# Side-chain recognition between a minibinder and a DUF1905 domain

The target is a DUF1905 domain-containing protein from Pseudomonadota, possibly a single domain of it: MTHPAPEHWAIDAGDADVALLDVPPAEARARRFEIDVRFVVRCPDRLAEAWHALTVELDGKRHWQRRIPTSNPGQTDSLDYHCRVEVPAGAPLRIRALAQAHGARRLQLRIDAEEA

The starting design is an 82-residue minibinder: QNFRFKNEKVRFQGKIVTALEFLKEALYSGLFDKIEDEKEYRLKRKLYRRLREADERGDREGFEIFLEALAEFTEKVIKALQ

Here is the predicted structure of the unmutated complex.
Amino acid sequence: MTHPAPEHWAIDAGDADVALLDVPPAEARARRFEIDVRFVVRCPDRLAEAWHALTVELDGKRHWQRRIPTSNPGQTDSLDYHCRVEVPAGAPLRIRALAQAHGARRLQLRIDAEEA
Amino acid sequence: QNFRFKNEKVRFQGKIVTALEFLKEALYSGLFDKIEDEKEYRLKRKLYRRLREADERGDREGFEIFLEALAEFTEKVIKALQ
């Protein structure tokens, strides 16, 4: 008897300020997902009041949010969020990431959901 | 995310574990959501970011340094919450 291969769902929204990952339901099993959300910005050569922020929503409910001063002048900076969720049999999982930047340029917004 | 150096070893909570085992427990348990101090959150973010960057560029030595630093930081967070 073999086990089904673990699921991996992903979206790379590029420099968009919103990413939405819809994981369809699995009818016959509960699933556990490890979620990674990554937001990358390009830092200005001179940092003057630059900041960036990431909000993560699970199934329409705000799950986590943080805003930080942007650092690494002339390079990149990021915000990363990780969590683990249980998804009952027959249930979908919807992950929404909202990215904001001021004084820094958005480069990448990515969501991964890997079955654990 | 899948790390190139996921099988590197690190001491964590008195045991030798792989980077993958450590990161799964540290990142996905909700532990770091409990950090209230801004300086501690910035340190966690810096250590994880440096770890990820070392992995992406194939820098094994850098990965090992930041893996050990992140594991040590994580133990301090756990102890502070007890």

The site lies mostly on the target's β-strands. The stretch from D77 to R84 runs through it, accompanied by the target's charged E34, D36 and R38 in one region and its W64, R66, I68 and P69 in another. The binder meets this surface with helix 1, helix 2 and the loop between them. All structures and outcomes here are computed, and none of the binders has been made or assayed. Each trial makes a substitution in the best design so far and is judged against it.

## Trial 1: L27F

With L27F in helix 1, the binder is far less likely to bind, by the model, and the starting design stands. Leucine rests against target H82, and so does phenylalanine. The contacts therefore do not explain the loss, although the larger, more rigid ring may fit the available space poorly.

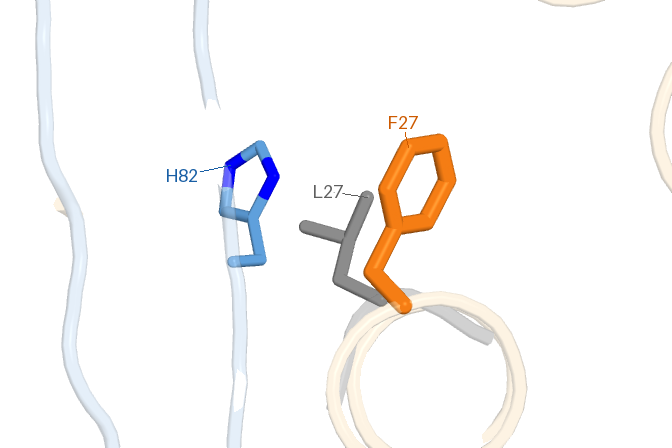
L27F beside target H82, with the old side chain in gray, the new one in orange and the target residue in blue. In every panel, a dashed line is a polar contact in that particular model; the description keeps to bonds found in a majority of the models.

## Trial 2: Q1M

Q1M, at the binder's N-terminus, outperforms the start in silico and becomes the best design so far. Glutamine only grazes target D36, whereas methionine forms a backbone hydrogen bond to target E114. Elsewhere, binder Y41 gains contact with target W64. Because the new bond uses the main chain, the benefit may come from how the terminus settles.

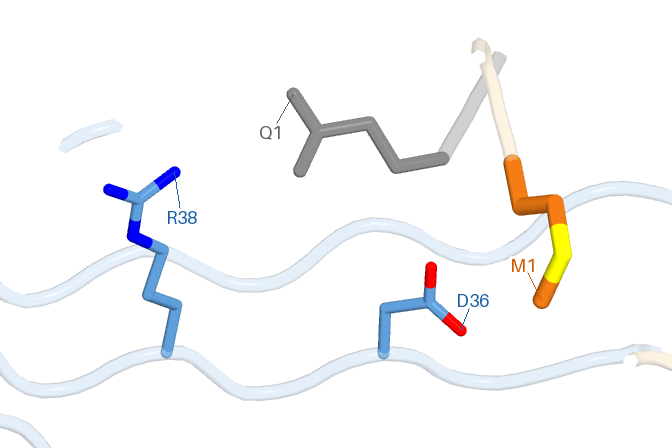
Q1M with target D36 and R38.

## Trial 3: R45L

The helix 2 substitution R45L performs about the same in silico and is not kept. Arginine lies against target I68, forms a salt bridge with D77 and hydrogen-bonds to the backbone of S78. Leucine exchanges these for nonpolar contact with target L79. Nearby, binder Y41 gains a hydrogen bond to the target's D80 backbone, while binder D33 shifts from target Y81 to W64. Gains and losses appear to cancel.

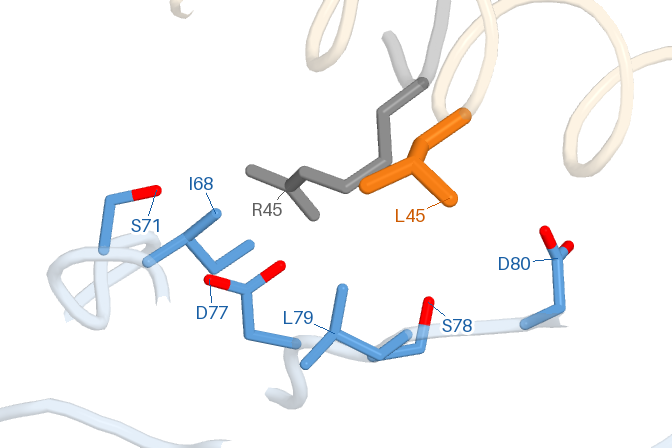
R45L among target I68, S71 and D77 through D80.

## Trial 4: Y28N

Y28N, in helix 1, underperforms by a wide margin in silico. Tyrosine spreads across target E34, D36, H82, C83 and R84, with a hydrogen bond to D36 and a main-chain bond to R84. The asparagine variant cannot be placed reliably on the target, so its contacts are unknown. A short amide probably cannot cover the surface that the ring does.

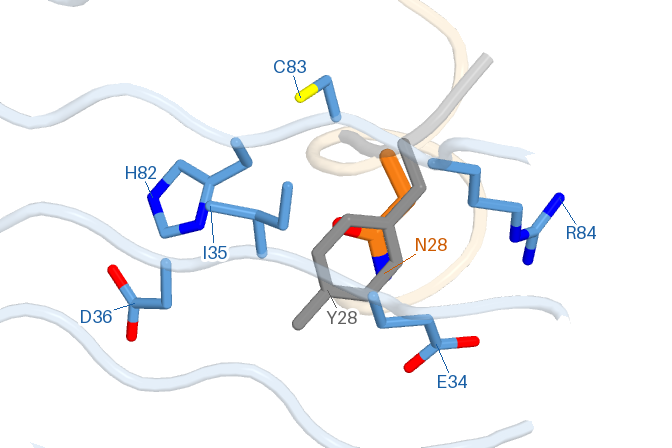
Y28N with target E34 through D36 and H82 through R84.

## Trial 5: Y28W

By the model, Y28W at the same position leaves the design much less likely to bind. Tryptophan still touches target E34, H82, C83 and R84, and it hydrogen-bonds to the backbone of target I35. However, both the packing and the hydrogen bond with target D36 disappear. Aromatic bulk alone seems insufficient here, and tyrosine's hydroxyl, a good donor to a carboxylate, may be the missing feature.

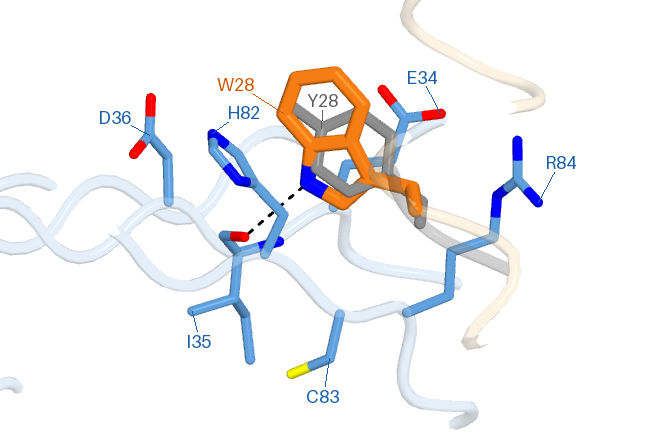
Y28W amid target E34, I35, D36, H82, C83 and R84.

## Trial 6: Y28V

Y28V puts a small, branched side chain on helix 1 and underperforms severely in silico, so tyrosine stays. No dependable bound arrangement emerges for this variant. Valine has neither the ring's reach nor a donor for target D36, and it is a relatively poor helix former. Together, the variants at this position suggest a need for both a broad face and a well-placed polar tip.

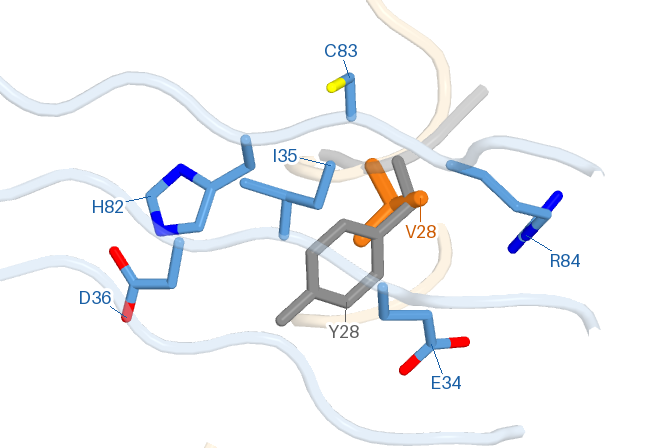
Y28V near target E34, D36, H82 and R84.

## Trial 7: Y48K

Substituting Y48K in helix 2 makes the design far less likely to bind, by the model. Tyrosine leans on target D80 and H82 and hydrogen-bonds to the histidine. Lysine preserves the H82 interactions and forms a salt bridge with D80, but target R38 loses its packing with binder R52 and its salt bridge with binder E56. A flexible charged chain, costly to desolvate, may be a poor exchange for the ring, which is retained.

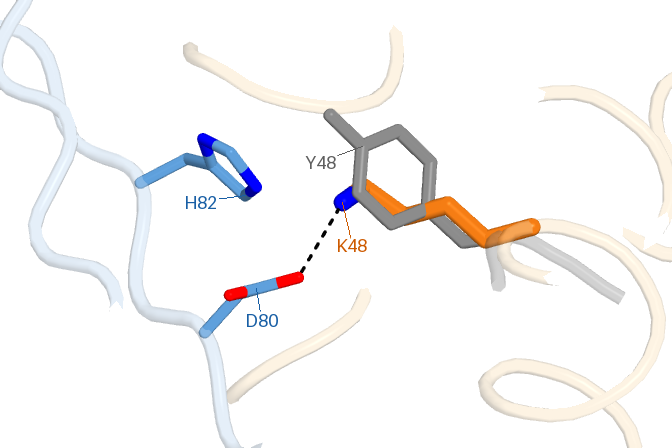
Y48K next to target D80 and H82.

## Trial 8: D33N

D33N, in the connecting loop, comes out about level in silico and is set aside. Aspartate touches and hydrogen-bonds to target Y81. Asparagine contacts target W64 and Y81, with backbone hydrogen bonds involving W64 and H82. Meanwhile, binder M1 loses its bond to target E114, and binder Y48 loses its D80 packing and H82 hydrogen bond. The negative charge at position 33 appears dispensable.

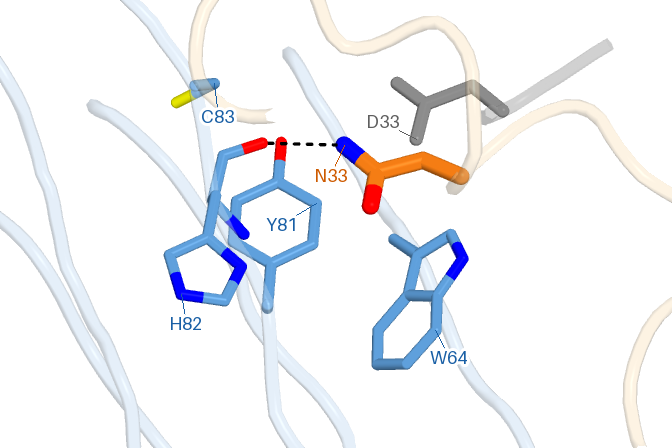
D33N with target W64, Y81, H82 and C83.

## Trial 9: E40R

The charge reversal E40R in helix 2 leaves the design about as likely to bind, by the model, and glutamate remains. Neither side chain makes lasting contact with the target, which plausibly explains why so large a chemical change matters so little.

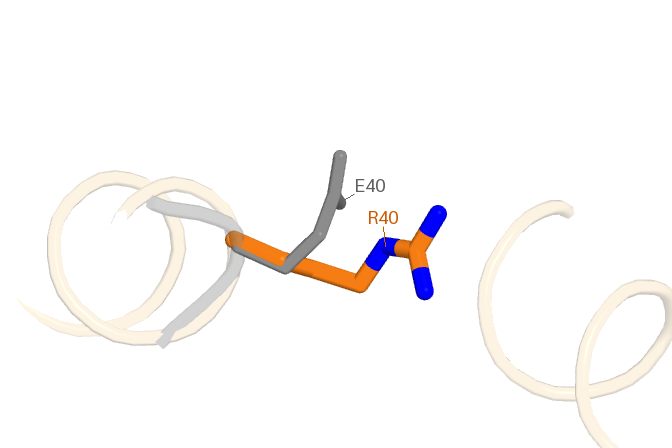
E40R, with no target residue near enough to be drawn.

## Trial 10: D33V

The loop substitution D33V underperforms heavily in silico. Valine sits against target W64 and Y81 but lacks aspartate's hydrogen bond to Y81. Binder Y48 loses the same contacts as it does with the tolerated D33N, so those losses alone cannot explain the result. More likely, this position needs a small polar residue, or the loop accommodates a β-branched one badly.

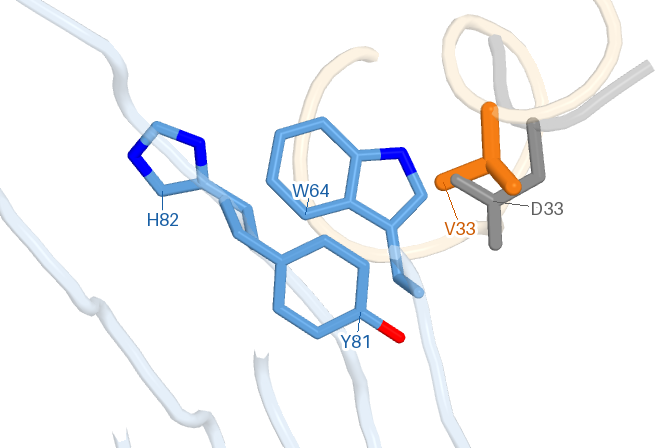
D33V beside target W64, Y81 and H82.

## Trial 11: R45Q

With R45Q in helix 2, the design is more likely to bind, by the model, and this substitution joins Q1M in the best design so far. Glutamine gives up arginine's contacts with target I68, D77 and S78, instead resting on L79 and hydrogen-bonding to the D80 backbone. New packing also appears between binder E38, R42 and R49 and target P69, I68 and D77, respectively. Leucine reaches L79 too, without a net gain, so glutamine's advantage may lie in combining that contact with an amide that can bond to the strand.

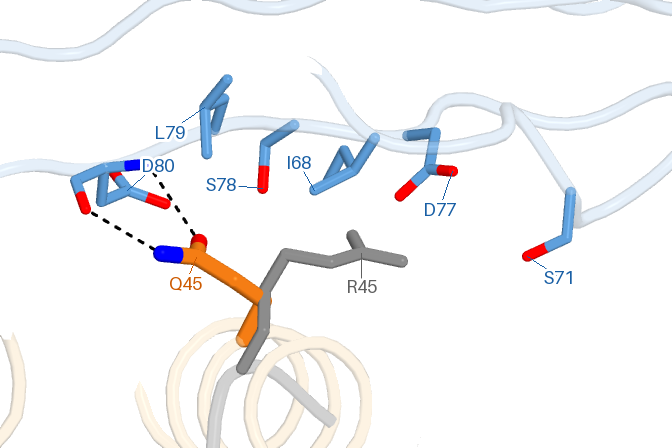
R45Q with target I68, S71, D77, S78, L79 and D80.

## Trial 12: I35Y

I35Y, in the binder's loop, underperforms the updated design in silico. The isoleucine makes a backbone hydrogen bond to target R66, which tyrosine merely brushes. Binder D33 regains packing against target Y81, evidently without making up the difference. The larger side chain may shift the loop away from its bonding position.

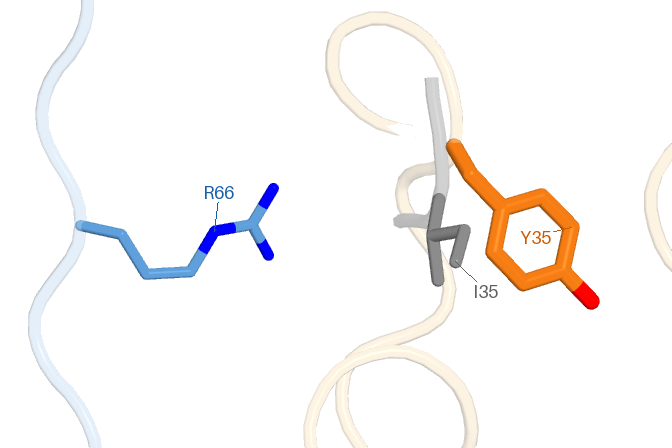
Binder substitution I35Y near target R66.

## Trial 13: R52Q

In silico, R52Q in helix 2 roughly matches the best design so far and is not adopted. Arginine forms a salt bridge with target D80 and a hydrogen bond to S78, but also lies against the like-charged R38. Glutamine simply hydrogen-bonds to D80, while binder Q45 picks up contacts with target I68 and S78. Relief of repulsion may offset the lost ion pair.

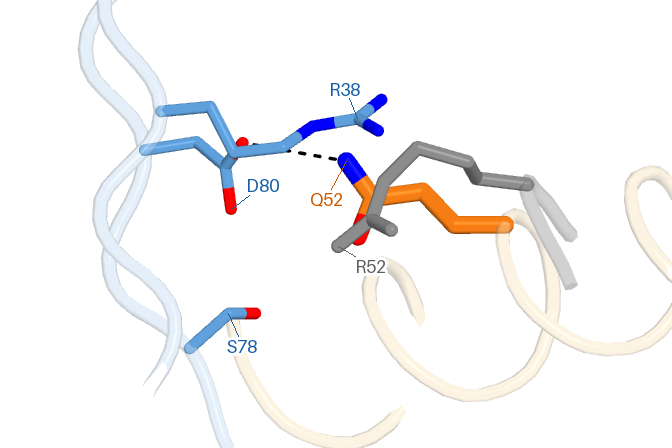
R52Q among target R38, S78 and D80.

## Trial 14: R52Y

R52Y, at the same position, is about equally likely to bind, by the model, so arginine stays. Tyrosine maintains contact with target R38 and hydrogen-bonds to S78 and D80, though the salt bridge is gone. Arginine, glutamine and tyrosine differ greatly in shape, yet all offer D80 a donor, which may be enough here.

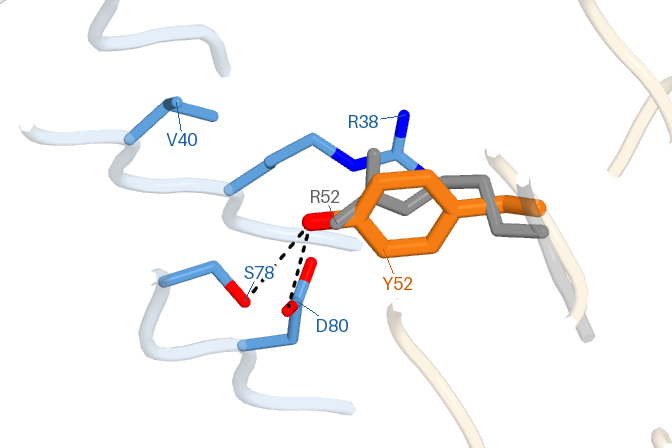
R52Y with target R38, V40, S78 and D80.

## Trial 15: L27R

The helix 1 substitution L27R underperforms sharply in silico. Arginine keeps leucine's contact with target H82, adding a hydrogen bond to it and a salt bridge with target D36. Among other shifts, binder K24 loses packing on target E34, and binder M1 its bond to target E114. Since phenylalanine also fares badly, the position may have little tolerance for anything larger than leucine, whatever bonds it offers.

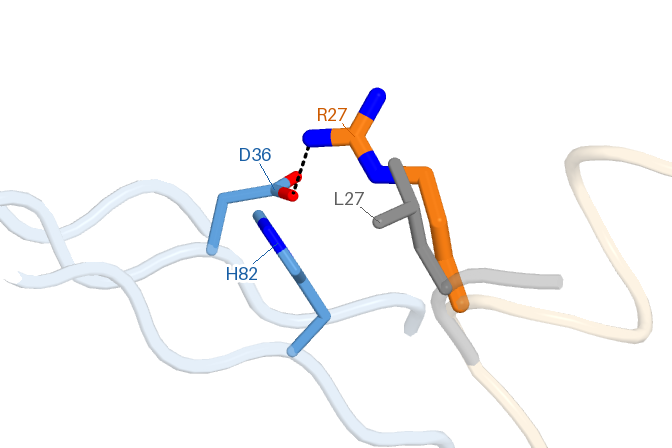
L27R beside target D36 and H82.

## Trial 16: Y48K

Y48K, now in a helix 2 that carries Q45, is again far less likely to bind, by the model. Lysine forms its salt bridge with target D80 but this time keeps none of tyrosine's contacts with H82. Binder Q45 also loses its hold on target L79 and the D80 backbone. The poor result in both backgrounds suggests that an ion pair cannot replace the ring's fit.

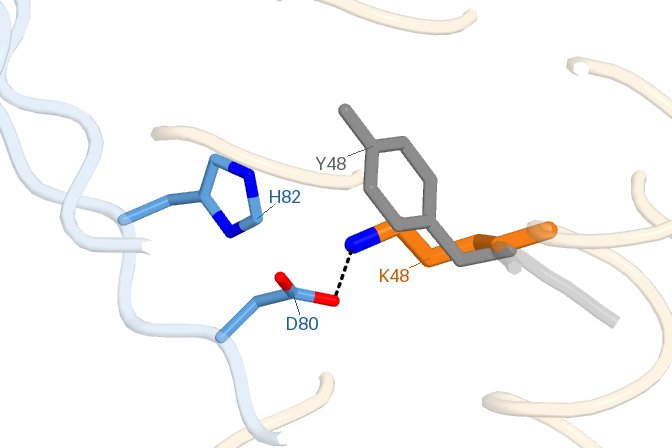
Y48K with target D80 and H82.

## The final design and the target's preferences

The best design overall carries Q1M and R45Q, far outperforms the start in silico, and has a confidently predicted interface.

Its sequence is: MNFRFKNEKVRFQGKIVTALEFLKEALYSGLFDKIEDEKEYRLKQKLYRRLREADERGDREGFEIFLEALAEFTEKVIKALQ

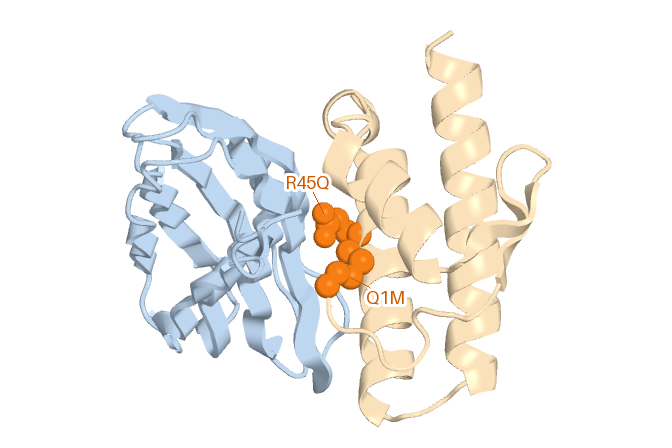
The final complex, with the target in pale blue, the binder in pale orange and the side chains changed by Q1M and R45Q as orange spheres.

The predictions favor an interface built around target H82, with binder L27, Y28 and Y48 against it. Position 27 prefers leucine to bulkier residues. Positions 28 and 48 prefer tyrosine, which combines broad packing with a hydrogen bond, to target D36 and H82 respectively. At position 45, glutamine does best, touching target L79 and bonding to the strand backbone, and methionine is favored over glutamine at the N-terminus.

In the binder's loop, the model favors a small polar residue at 33 and isoleucine over tyrosine at 35. Position 52 accepts varied hydrogen-bond donors, and position 40 tolerates charge reversal. Salt bridges link binder K24 to target E34, binder R42 and R49 to target D77, and binder E56 to target R38, though no trial tests these binder residues directly.

The changes to avoid, by these predictions, are shrinking or enlarging Y28, crowding position 27, placing valine at 33, and giving up a well-fitted leucine or tyrosine for a new salt bridge.